# Designing a minibinder against an SRCR domain-containing protein

Start with one aspartate. It sits in a surface loop of our target, an SRCR domain-containing protein from Metazoa, with another aspartate next door and further acidic side chains close by. Facing this negatively charged patch is a helical minibinder of 86 residues.

The target: MLELLGSTPPACYDGSIRLVGGTNSMEGRVEVCSSGAWGTVCDDSWDSTDAGVVCRQLGYGSGTAFGSAYFGQGNGSIVLDDVQCVGSESYLTNCTHTTNHNCGHSEDAGVRCALCTTGSIRLVGGSHDWEGRVE

The starting design: DNNEKNFSPFFLRHVSKALQKASILPSAMLIRSFKKLVRNASREEREYILRMVKEQFEKEKKEGASKELLDALKEIIRYIEEELRQ

Predicted structure:
């Protein structure tokens, strides 16, 4: 009987993203999996359109862009620079970018995501409550 | 007004970084990088970017840069001038 070795998945799958160093799971430094390892994104050309793609890829709504390692410096490779999303991309790695960067980790990009509006959240106040909260 | 200390270090660094990449990025990406900077800039910041790109254009022209790069810088200049007319 051939036994599979215990599953040791790669640390991440290429194209995956995560947020690190925020005060909650909806914000942080953007890290992107490349070649099975987490890397960072340089803040050159980093804006709210790019942040929106990140946040929607993670299942949130819109996003606010942060630069200058606002959420702390990463340790891995800087794998994306000059990210130029148009806004409709499903994955950050599908956005136009370059890998030939002039960056250091003091320029690591981050995001702060907002929840999207859903019908399932209507009882708990949806977008109407978080915008016009009077309670 | 050339008093750069009136602008945030973040803004100044990104203008500088975009200019450093003029000879590296494909023209379309260079143009979009500056459009992003300008779109998010105040009027005073737009005037600063315009001065810096004009200076870069004259420098690249003297140094014999490609027609592609010079045309991209001219397009950026025209874009900023149009934004300032609004």
């Amino acid at each position: 009987m051939l036994e599979l070795l215990g599953s040791t998945p790669p640390a991440c799958y290429d194209g995956s993203i995560r947020l690190v160093g925020g005060t909650n799971s909806m914000e942080g430094r953007v890290e992107v999996c490349s070649s099975g390892a987490w890397g960072t994104v340089c803040d050159d050309s980093w804006d709210s359109t790019d942040a929106g793609v990140v946040c929607r890829q993670l299942g949130y709504g819109s996003g606010t862009a942060f630069g200058s390692a606002y959420f702390g410096q990463g340790n891995g490779s800087i794998v994306l620079d000059d990210v130029q999303c148009v806004g409709s991309e499903s994955y950050l790695t599908n956005c136009t970018h370059t890998t030939n960067h002039n960056c250091g980790h003091s320029e690591d990009a981050g995001v702060r995501c907002a929840l999207c509006t859903t019908g399932s959240i209507r009882l708990v106040g949806g977008s109407h409550d978080w915008e016009g909260r009077v309670e | 007004d050339n008093n750069e200390k009136n602008f945030s270090p973040f803004f100044l660094r990104h203008v500088s970084k975009a200019l450093q990449k003029a000879s590296i990025l494909p023209s379309a990406m260079l143009i979009r990088s500056f459009k992003k900077l300008v779109r998010n800039a105040s009027r005073e910041e737009r005037e600063y970017i315009l001065r810096m790109v004009k200076e870069q254009f004259e420098k690249e022209k003297k140094e014999g840069a490609s027609k592609e790069l010079l045309d991209a810088l001219k397009e950026i200049i025209r874009y900023i001038e149009e934004e300032l007319r609004q």

Every structure and effect we discuss is computed, and none is confirmed by experiment.

That aspartate is the target's Asp44, and its acidic neighbours are Asp43, Asp81, Asp82 and Glu107. The binder's first helix lies across them, while its second reaches the target's Gln84, Asp47 and Asp50. All swaps are in the binder. Each mutant is built on the best design so far and compared with it, and its swaps carry forward only if it scores above that design.

## The connecting loop and the first helix

We begin in the loop between the two helices, with isoleucine 24 to tyrosine. The mutant is predicted to bind better, so we keep it. Isoleucine only grazes the target's Asn100, whereas tyrosine rests against it, probably because the ring reaches farther and offers a broad, flat face. Binder Lys21 also settles against the target's Asp44, though it loses a hydrogen bond to Asn102.

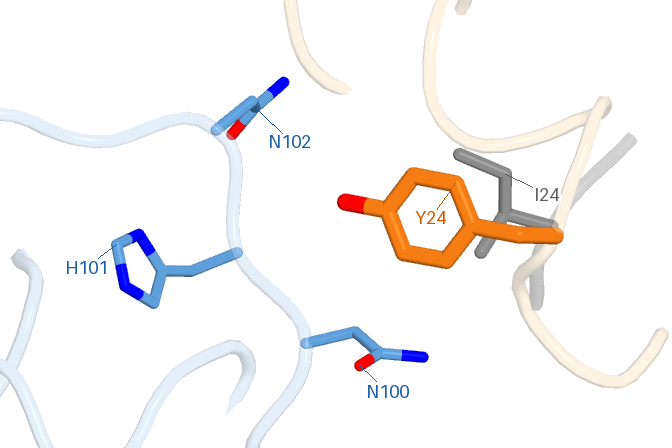
Isoleucine 24 to tyrosine, with the old side chain in gray, the new one in orange and the target's Asn100, His101 and Asn102 in blue. These views use one predicted model apiece and draw its polar contacts as dashes; the text goes by what most predictions agree on, which may be fewer bonds.

In the first helix, take lysine 21 to methionine. This scores far below the best design so far. The lysine forms salt bridges with the target's Asp44, Asp81 and Asp82, and the mutant has no reliable placement on the target. Methionine is similarly long but neutral, which suggests that the charge is what matters.

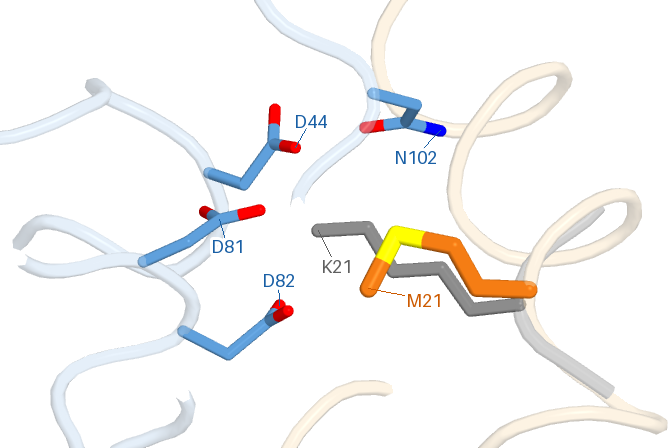
Lysine 21 to methionine, overlaid on the earlier pose with the target's Asp44, Asp81, Asp82 and Asn102.

Earlier in that helix, phenylalanine 10 to tryptophan leaves the score essentially unchanged. Phenylalanine leans on the target's Val134, while tryptophan uses its ring NH to hydrogen bond with Asp43. It looks like an even trade, and phenylalanine stays.

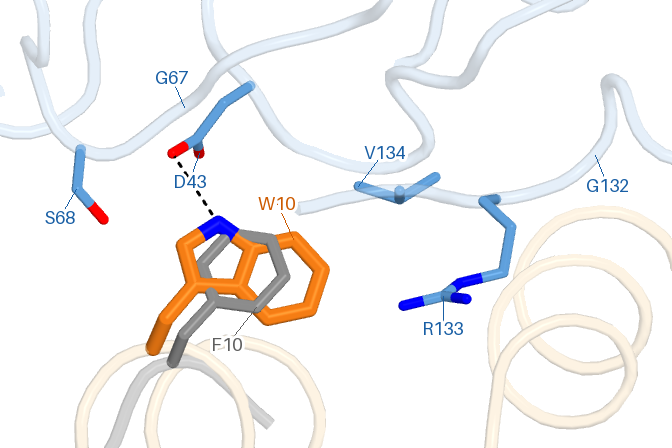
Phenylalanine 10 to tryptophan near the target's Asp43, Ser68 and Val134.

## Both helices and the acidic surface

Now pair arginine 13 to glycine with lysine 36 to glutamate. Predicted binding diminishes sharply, and no clear binding mode emerges. Arg13 had salt bridges to the target's Asp43 and Glu107, and Lys36, in the second helix, to Asp47 and Asp50. Glycine removes one charge and may loosen the helix, while glutamate sets acid against acid. Either could be responsible.

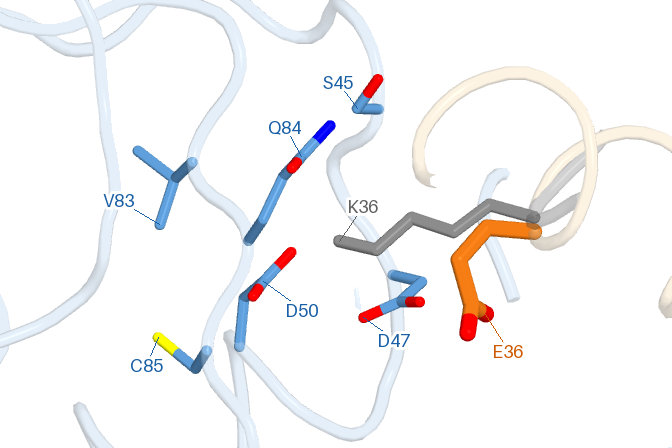
Lysine 36 to glutamate, overlaid on the earlier pose with the target's Ser45, Asp47 and Asp50.

Also in the second helix, serine 33 to histidine is predicted to bind worse. Serine hydrogen bonds to the target's Ser45 and Gln84. Histidine keeps only the Ser45 bond and presses against Asp44, as binder His14 and Lys17 lose their packing there. The ring may crowd a spot suited to something small.

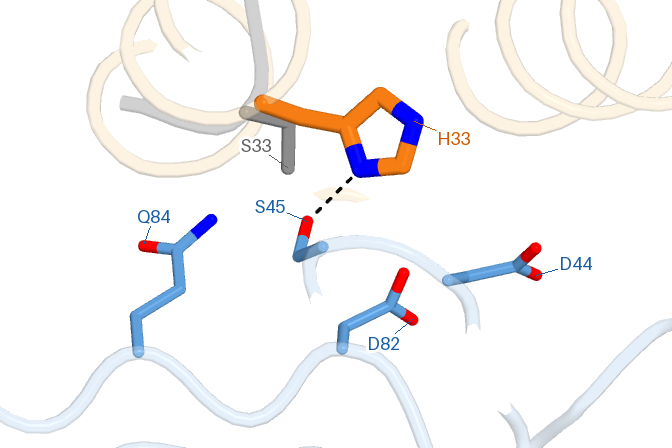
Serine 33 to histidine among the target's Asp44, Ser45, Asp82 and Gln84.

The next mutant combines leucine 25 to methionine, methionine 29 to serine and arginine 32 to leucine. It scores far below the best design so far, and its position on the target is uncertain. Leu25 had rested on the target's Asp82 and Thr98, Met29 on Gln84, Thr96 and His97, and Arg32 had hydrogen bonded to Gln84. Serine covers less surface and leucine's side chain cannot hydrogen bond, but we cannot divide the blame.

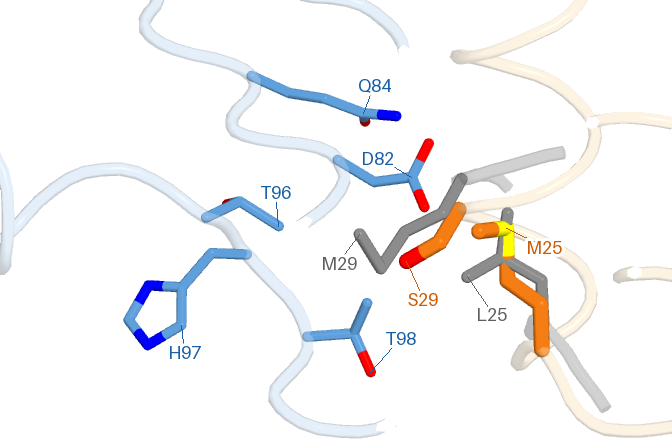
Methionine 29 to serine and leucine 25 to methionine by the target's Asp82, Gln84, Thr96, His97 and Thr98.

Consider lysine 17 to leucine, leucine 25 to valine and lysine 36 to arginine together. They are predicted to bind much worse, with no dependable pose. Arginine preserves the charge at 36, and valine shortens the reach toward the target's Thr98. My suspicion falls on leucine 17, which cannot replace lysine's salt bridges to the target's Asp44 and Glu107 or its hydrogen bonds to Asn102, though this mutant doesn't isolate it.

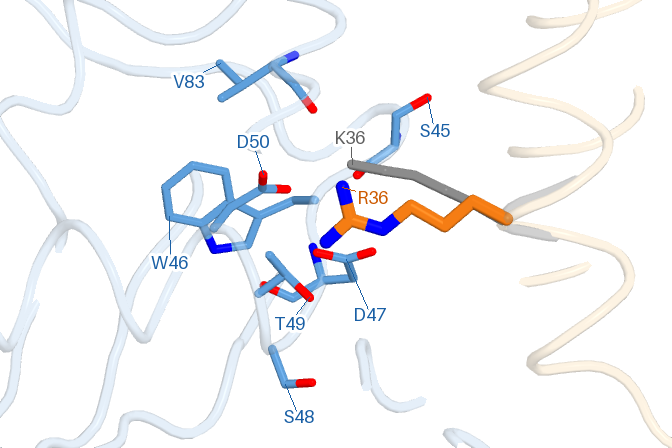
Lysine 36 to arginine, overlaid on the earlier pose with the target's Ser45, Asp47, Asp50 and Val83.

What about arginine 13 to leucine alone? It scores far below the best design so far and cannot be placed with confidence. Leucine suits a helix, but offers nothing like arginine's salt bridges to the target's Asp43 and Glu107 or its hydrogen bond to Ser68. This position appears to need polar, probably charged, chemistry.

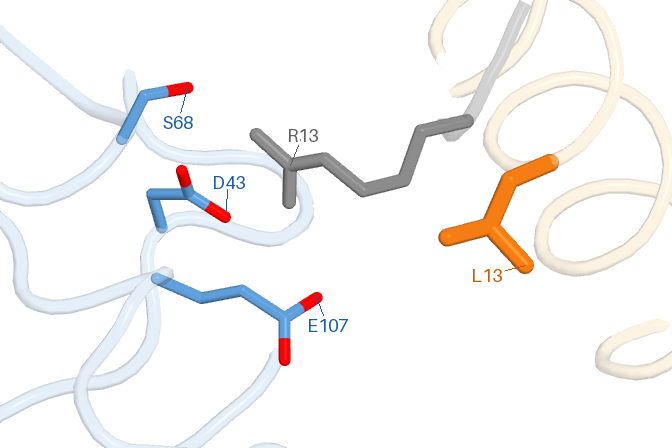
Arginine 13 to leucine beside the target's Asp43, Ser68 and Glu107.

## The second helix near the target's Asp47

Lysine 36 to arginine returns, now with asparagine 40 to arginine. The pair is predicted to boost binding, and both swaps carry forward. Arg36 retains lysine's salt bridges to the target's Asp47 and Asp50 and its hydrogen bonds to the backbone of Ser45 and Val83, and adds one to the backbone of Cys85. Arginine's forked tip suits such a ring of oxygens. Position 40 goes from brushing the target's Trp130 to brushing Trp46, but its new charge could help too, so the credit stays with the pair.

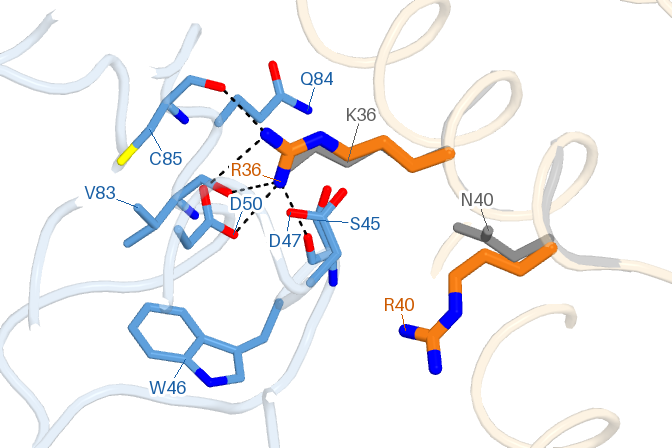
Lysine 36 to arginine and asparagine 40 to arginine near the target's Trp46, Asp47, Asp50 and Cys85.

With tyrosine 24 to leucine and arginine 40 to tyrosine, the mutant is predicted to bind far worse and finds no convincing pose. It gives up the ring that lay on the target's Asn100 and the charge near Trp46. Those modest contacts don't fully explain so large a drop.

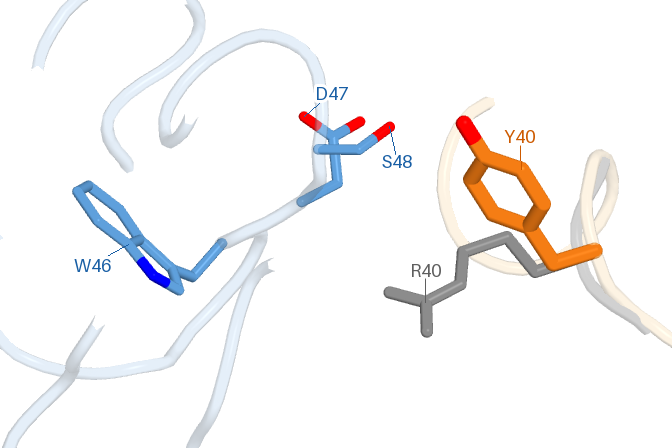
Arginine 40 to tyrosine, overlaid on the earlier pose with the target's Trp46, Asp47 and Ser48.

## Around the target's Asp44 and Asn102

Back in the first helix, lysine 17 to asparagine scores far below the best design so far, with no trustworthy placement. Lysine links the target's Asp44 and Glu107 by salt bridges and hydrogen bonds to Asn102. In this background, a shorter, neutral amide apparently cannot stand in for it.

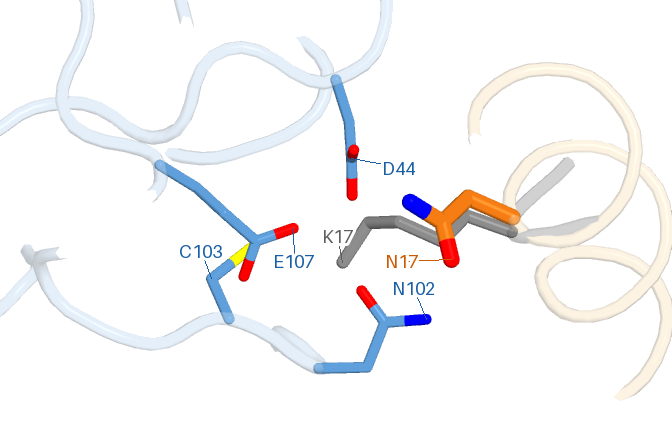
Lysine 17 to asparagine, overlaid on the earlier pose with the target's Asp44, Asn102 and Glu107.

Glutamine 20 to serine plus lysine 21 to glutamine is predicted to diminish binding greatly, leaving the pose unresolved. Serine may fall short of the target's Asn102, which Gln20 hydrogen bonded. Glutamine at 21 cannot form salt bridges with the aspartate cluster, echoing the methionine result, although either swap could contribute.

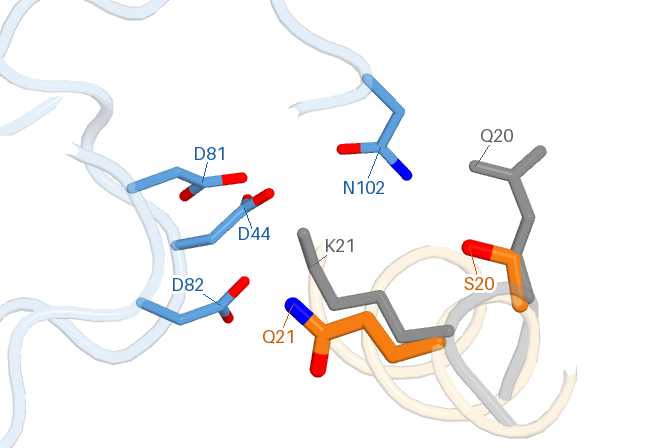
Glutamine 20 to serine and lysine 21 to glutamine, overlaid on the earlier pose with the target's Asp44, Asp81, Asp82 and Asn102.

Now phenylalanine 10 to tryptophan comes with histidine 14 to lysine. This mutant scores above the best design so far and takes its place. Either ring at 10 only skims the target's Asp43 and Ser68. Position 14, however, exchanges a hydrogen bond to Asp43 for salt bridges with Asp43, Asp44 and Glu107. Since tryptophan alone made no difference earlier, the lysine is the likelier contributor.

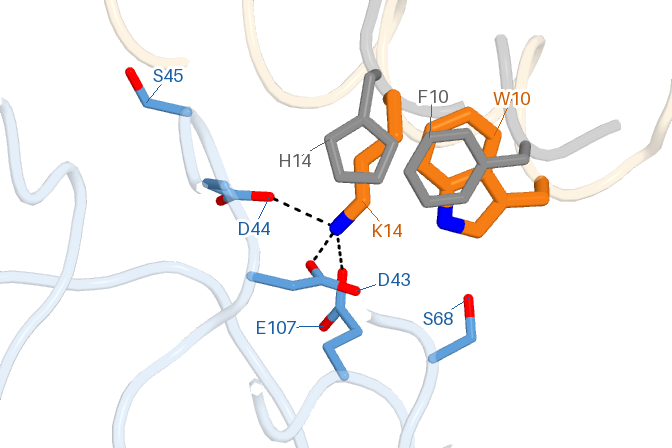
Histidine 14 to lysine and phenylalanine 10 to tryptophan by the target's Asp43, Asp44, Ser68 and Glu107.

Next come lysine 17 to asparagine and leucine 19 to alanine. Predicted binding is much worse, and no pose stands out. Lys17's salt bridges to the target's Asp44 and Glu107 are again forfeited. Leu19, also in the first helix, has no lasting contact with the target, so any effect there is presumably indirect.

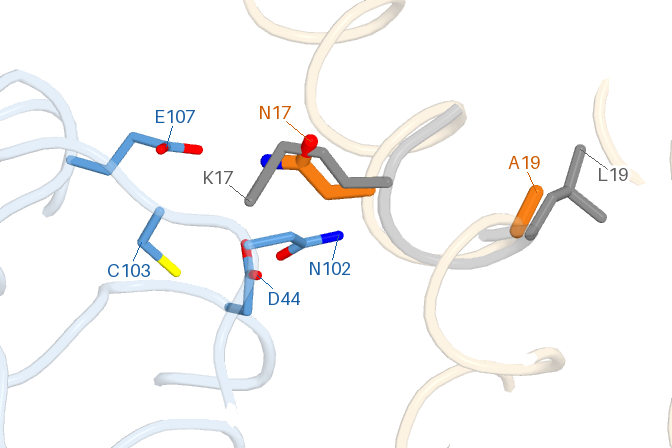
Lysine 17 to asparagine and leucine 19 to alanine, overlaid on the earlier pose with the target's Asp44, Asn102 and Glu107.

## The first helix and the binder's body

Leucine 19 to alanine, paired with lysine 74 to arginine in the fourth helix, scores far below the best design so far. Neither position steadily touches the target, before or after, yet binder Lys17 and Lys21 each lose a hydrogen bond to the target's Asn102. Perhaps Leu19 supports the binder's own fold, but the contacts leave the cause open.

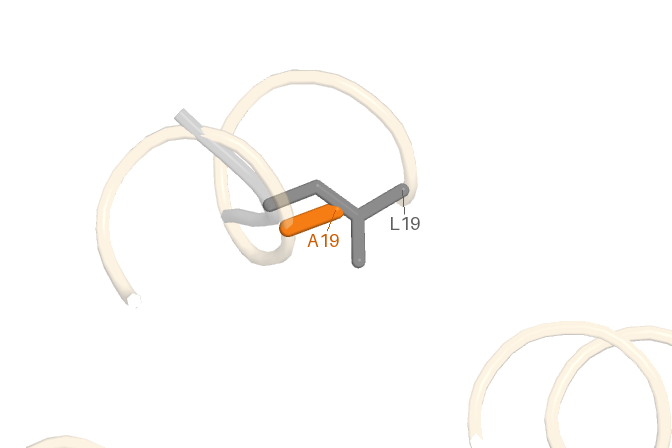
Leucine 19 to alanine, with no target residue close enough to be drawn.

Now combine lysine 17 to asparagine, serine 33 to alanine and glutamate 83 to methionine. The mutant is predicted to bind better, and we keep all three swaps. Asn17 replaces salt bridges with hydrogen bonds to the target's Asp44 and Glu107, while binder Lys14 packs against Asp43. Ala33 gives up serine's hydrogen bonds to the target's Asp82 and Gln84 and makes only glancing contact. Position 83, in the fourth helix, has no steady contact either way.

Why does asparagine fare differently here? Lys14 may cover the same acids, but it was also present in the last asparagine mutant, which carried alanine 19. Alanine 33 may steady its helix, and removing Glu83 offsets the lost positive charge. We can credit only the combination.

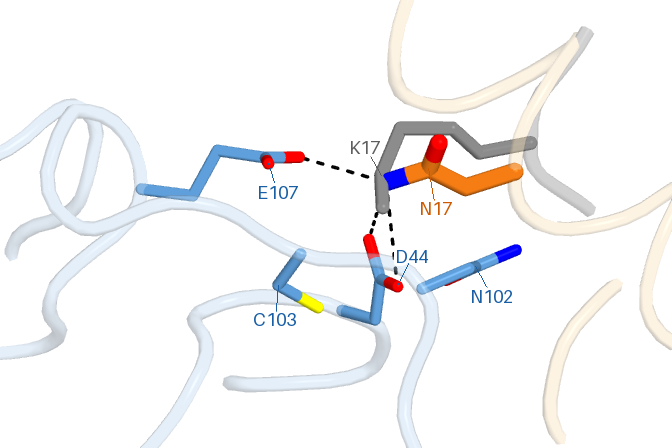
Lysine 17 to asparagine among the target's Asp44, Asn102, Cys103 and Glu107.

Tryptophan 10 to serine with asparagine 17 to histidine is predicted to bind far worse, without a credible pose. By now Trp10 packs on the target's Asp43 and Ser68 and hydrogen bonds to Asp43. Serine cannot cover that surface, and histidine may fit poorly where asparagine bonded to Asp44 and Glu107.

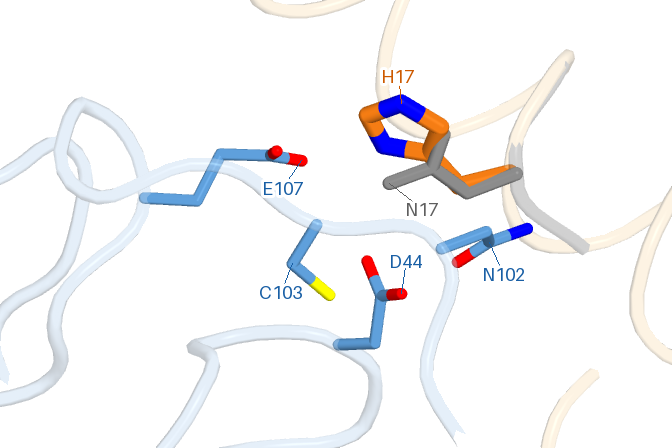
Asparagine 17 to histidine, overlaid on the earlier pose with the target's Asp44, Asn102 and Glu107.

## Across the two helices

Take tryptophan 10 to phenylalanine and arginine 36 to lysine. These restore starting residues, yet score far below the best design so far. The binder shifts: position 36 leaves the target's Asp47 and Asp50 for Asp43, Asp44 and Glu107, and position 10 moves from Asp43 and Ser68 to Gln84. Binder Arg13 loses its salt bridge to Glu107. On so acidic a surface, charge alone may not fix the orientation.

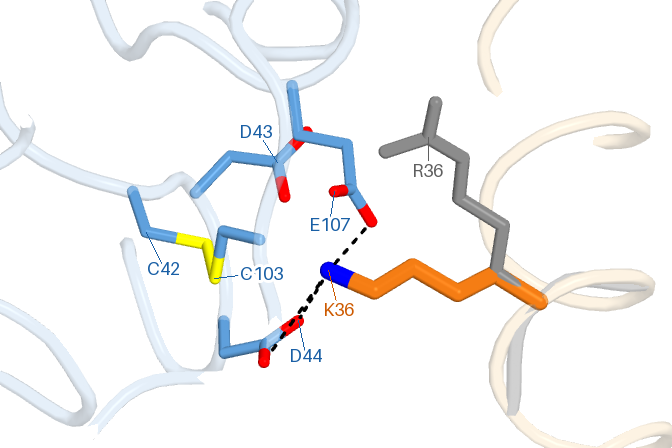
Arginine 36 to lysine, with the old binder overlaid on the new pose by the target's Asp43, Asp44 and Glu107.

Lysine 21 to tyrosine with arginine 36 to lysine is predicted to diminish binding severely, and the placement is unreliable. Tyrosine cannot make Lys21's salt bridges to the target's Asp44, Asp81 and Asp82. Lysine at 36 may also miss Arg36's bond to the target's Cys85 backbone, and we cannot separate the effects.

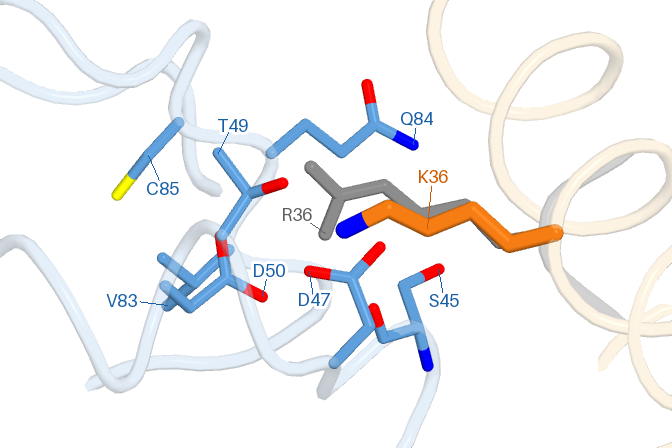
Arginine 36 to lysine, overlaid on the earlier pose with the target's Asp47, Asp50, Val83 and Cys85.

## What this target wants

The best design overall is the mutant that introduced Asn17, Ala33 and Met83, and it inherits Trp10, Lys14, Tyr24, Arg36 and Arg40. It scores far above the starting design, with a confidently predicted interface.

Its sequence: DNNEKNFSPWFLRKVSNALQKASYLPSAMLIRAFKRLVRRASREEREYILRMVKEQFEKEKKEGASKELLDALKEIIRYIEEMLRQ

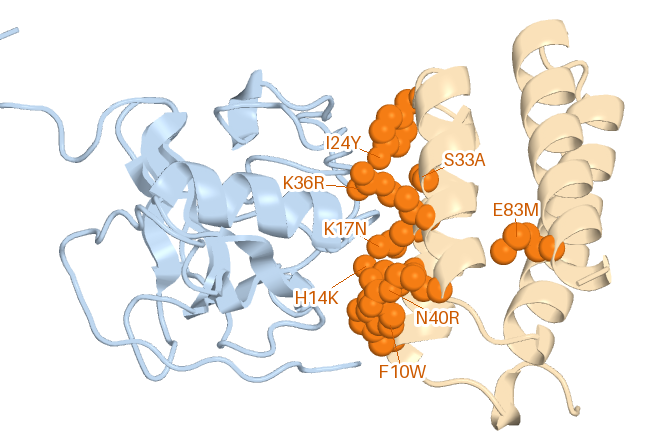
The final complex, with the target in pale blue, the binder in pale orange and side chains that differ from the start as orange spheres.

The predictions favor long, positive side chains aimed at the target's acids: binder Arg13 at Glu107, Lys14 at Asp43, Asp44 and Glu107, and Lys21 at Asp44, Asp81 and Asp82. They favor Arg36 at the target's Asp47, Asp50 and nearby backbone, accompanied by Arg40, which finally hydrogen bonds to the Trp46 backbone. Binder position 17 seems to need a polar side chain, with asparagine favored only in the right company.

Around these charges, the predictions favor aromatic rings at binder positions 10 and 24 and a small residue at 33. The best design also keeps Leu25 and Met29 packed by the target's Thr98, with Gln20 and Arg32 hydrogen bonded to its Asn102 and Gln84, though none was tested alone.

What the predictions discourage most clearly is neutralizing binder position 13 or 21. They also argue against bulk at 33 and, less directly, against an acid at 36, a hydrophobic residue at 17, or trimming Leu19, even though it makes no steady contact with the target.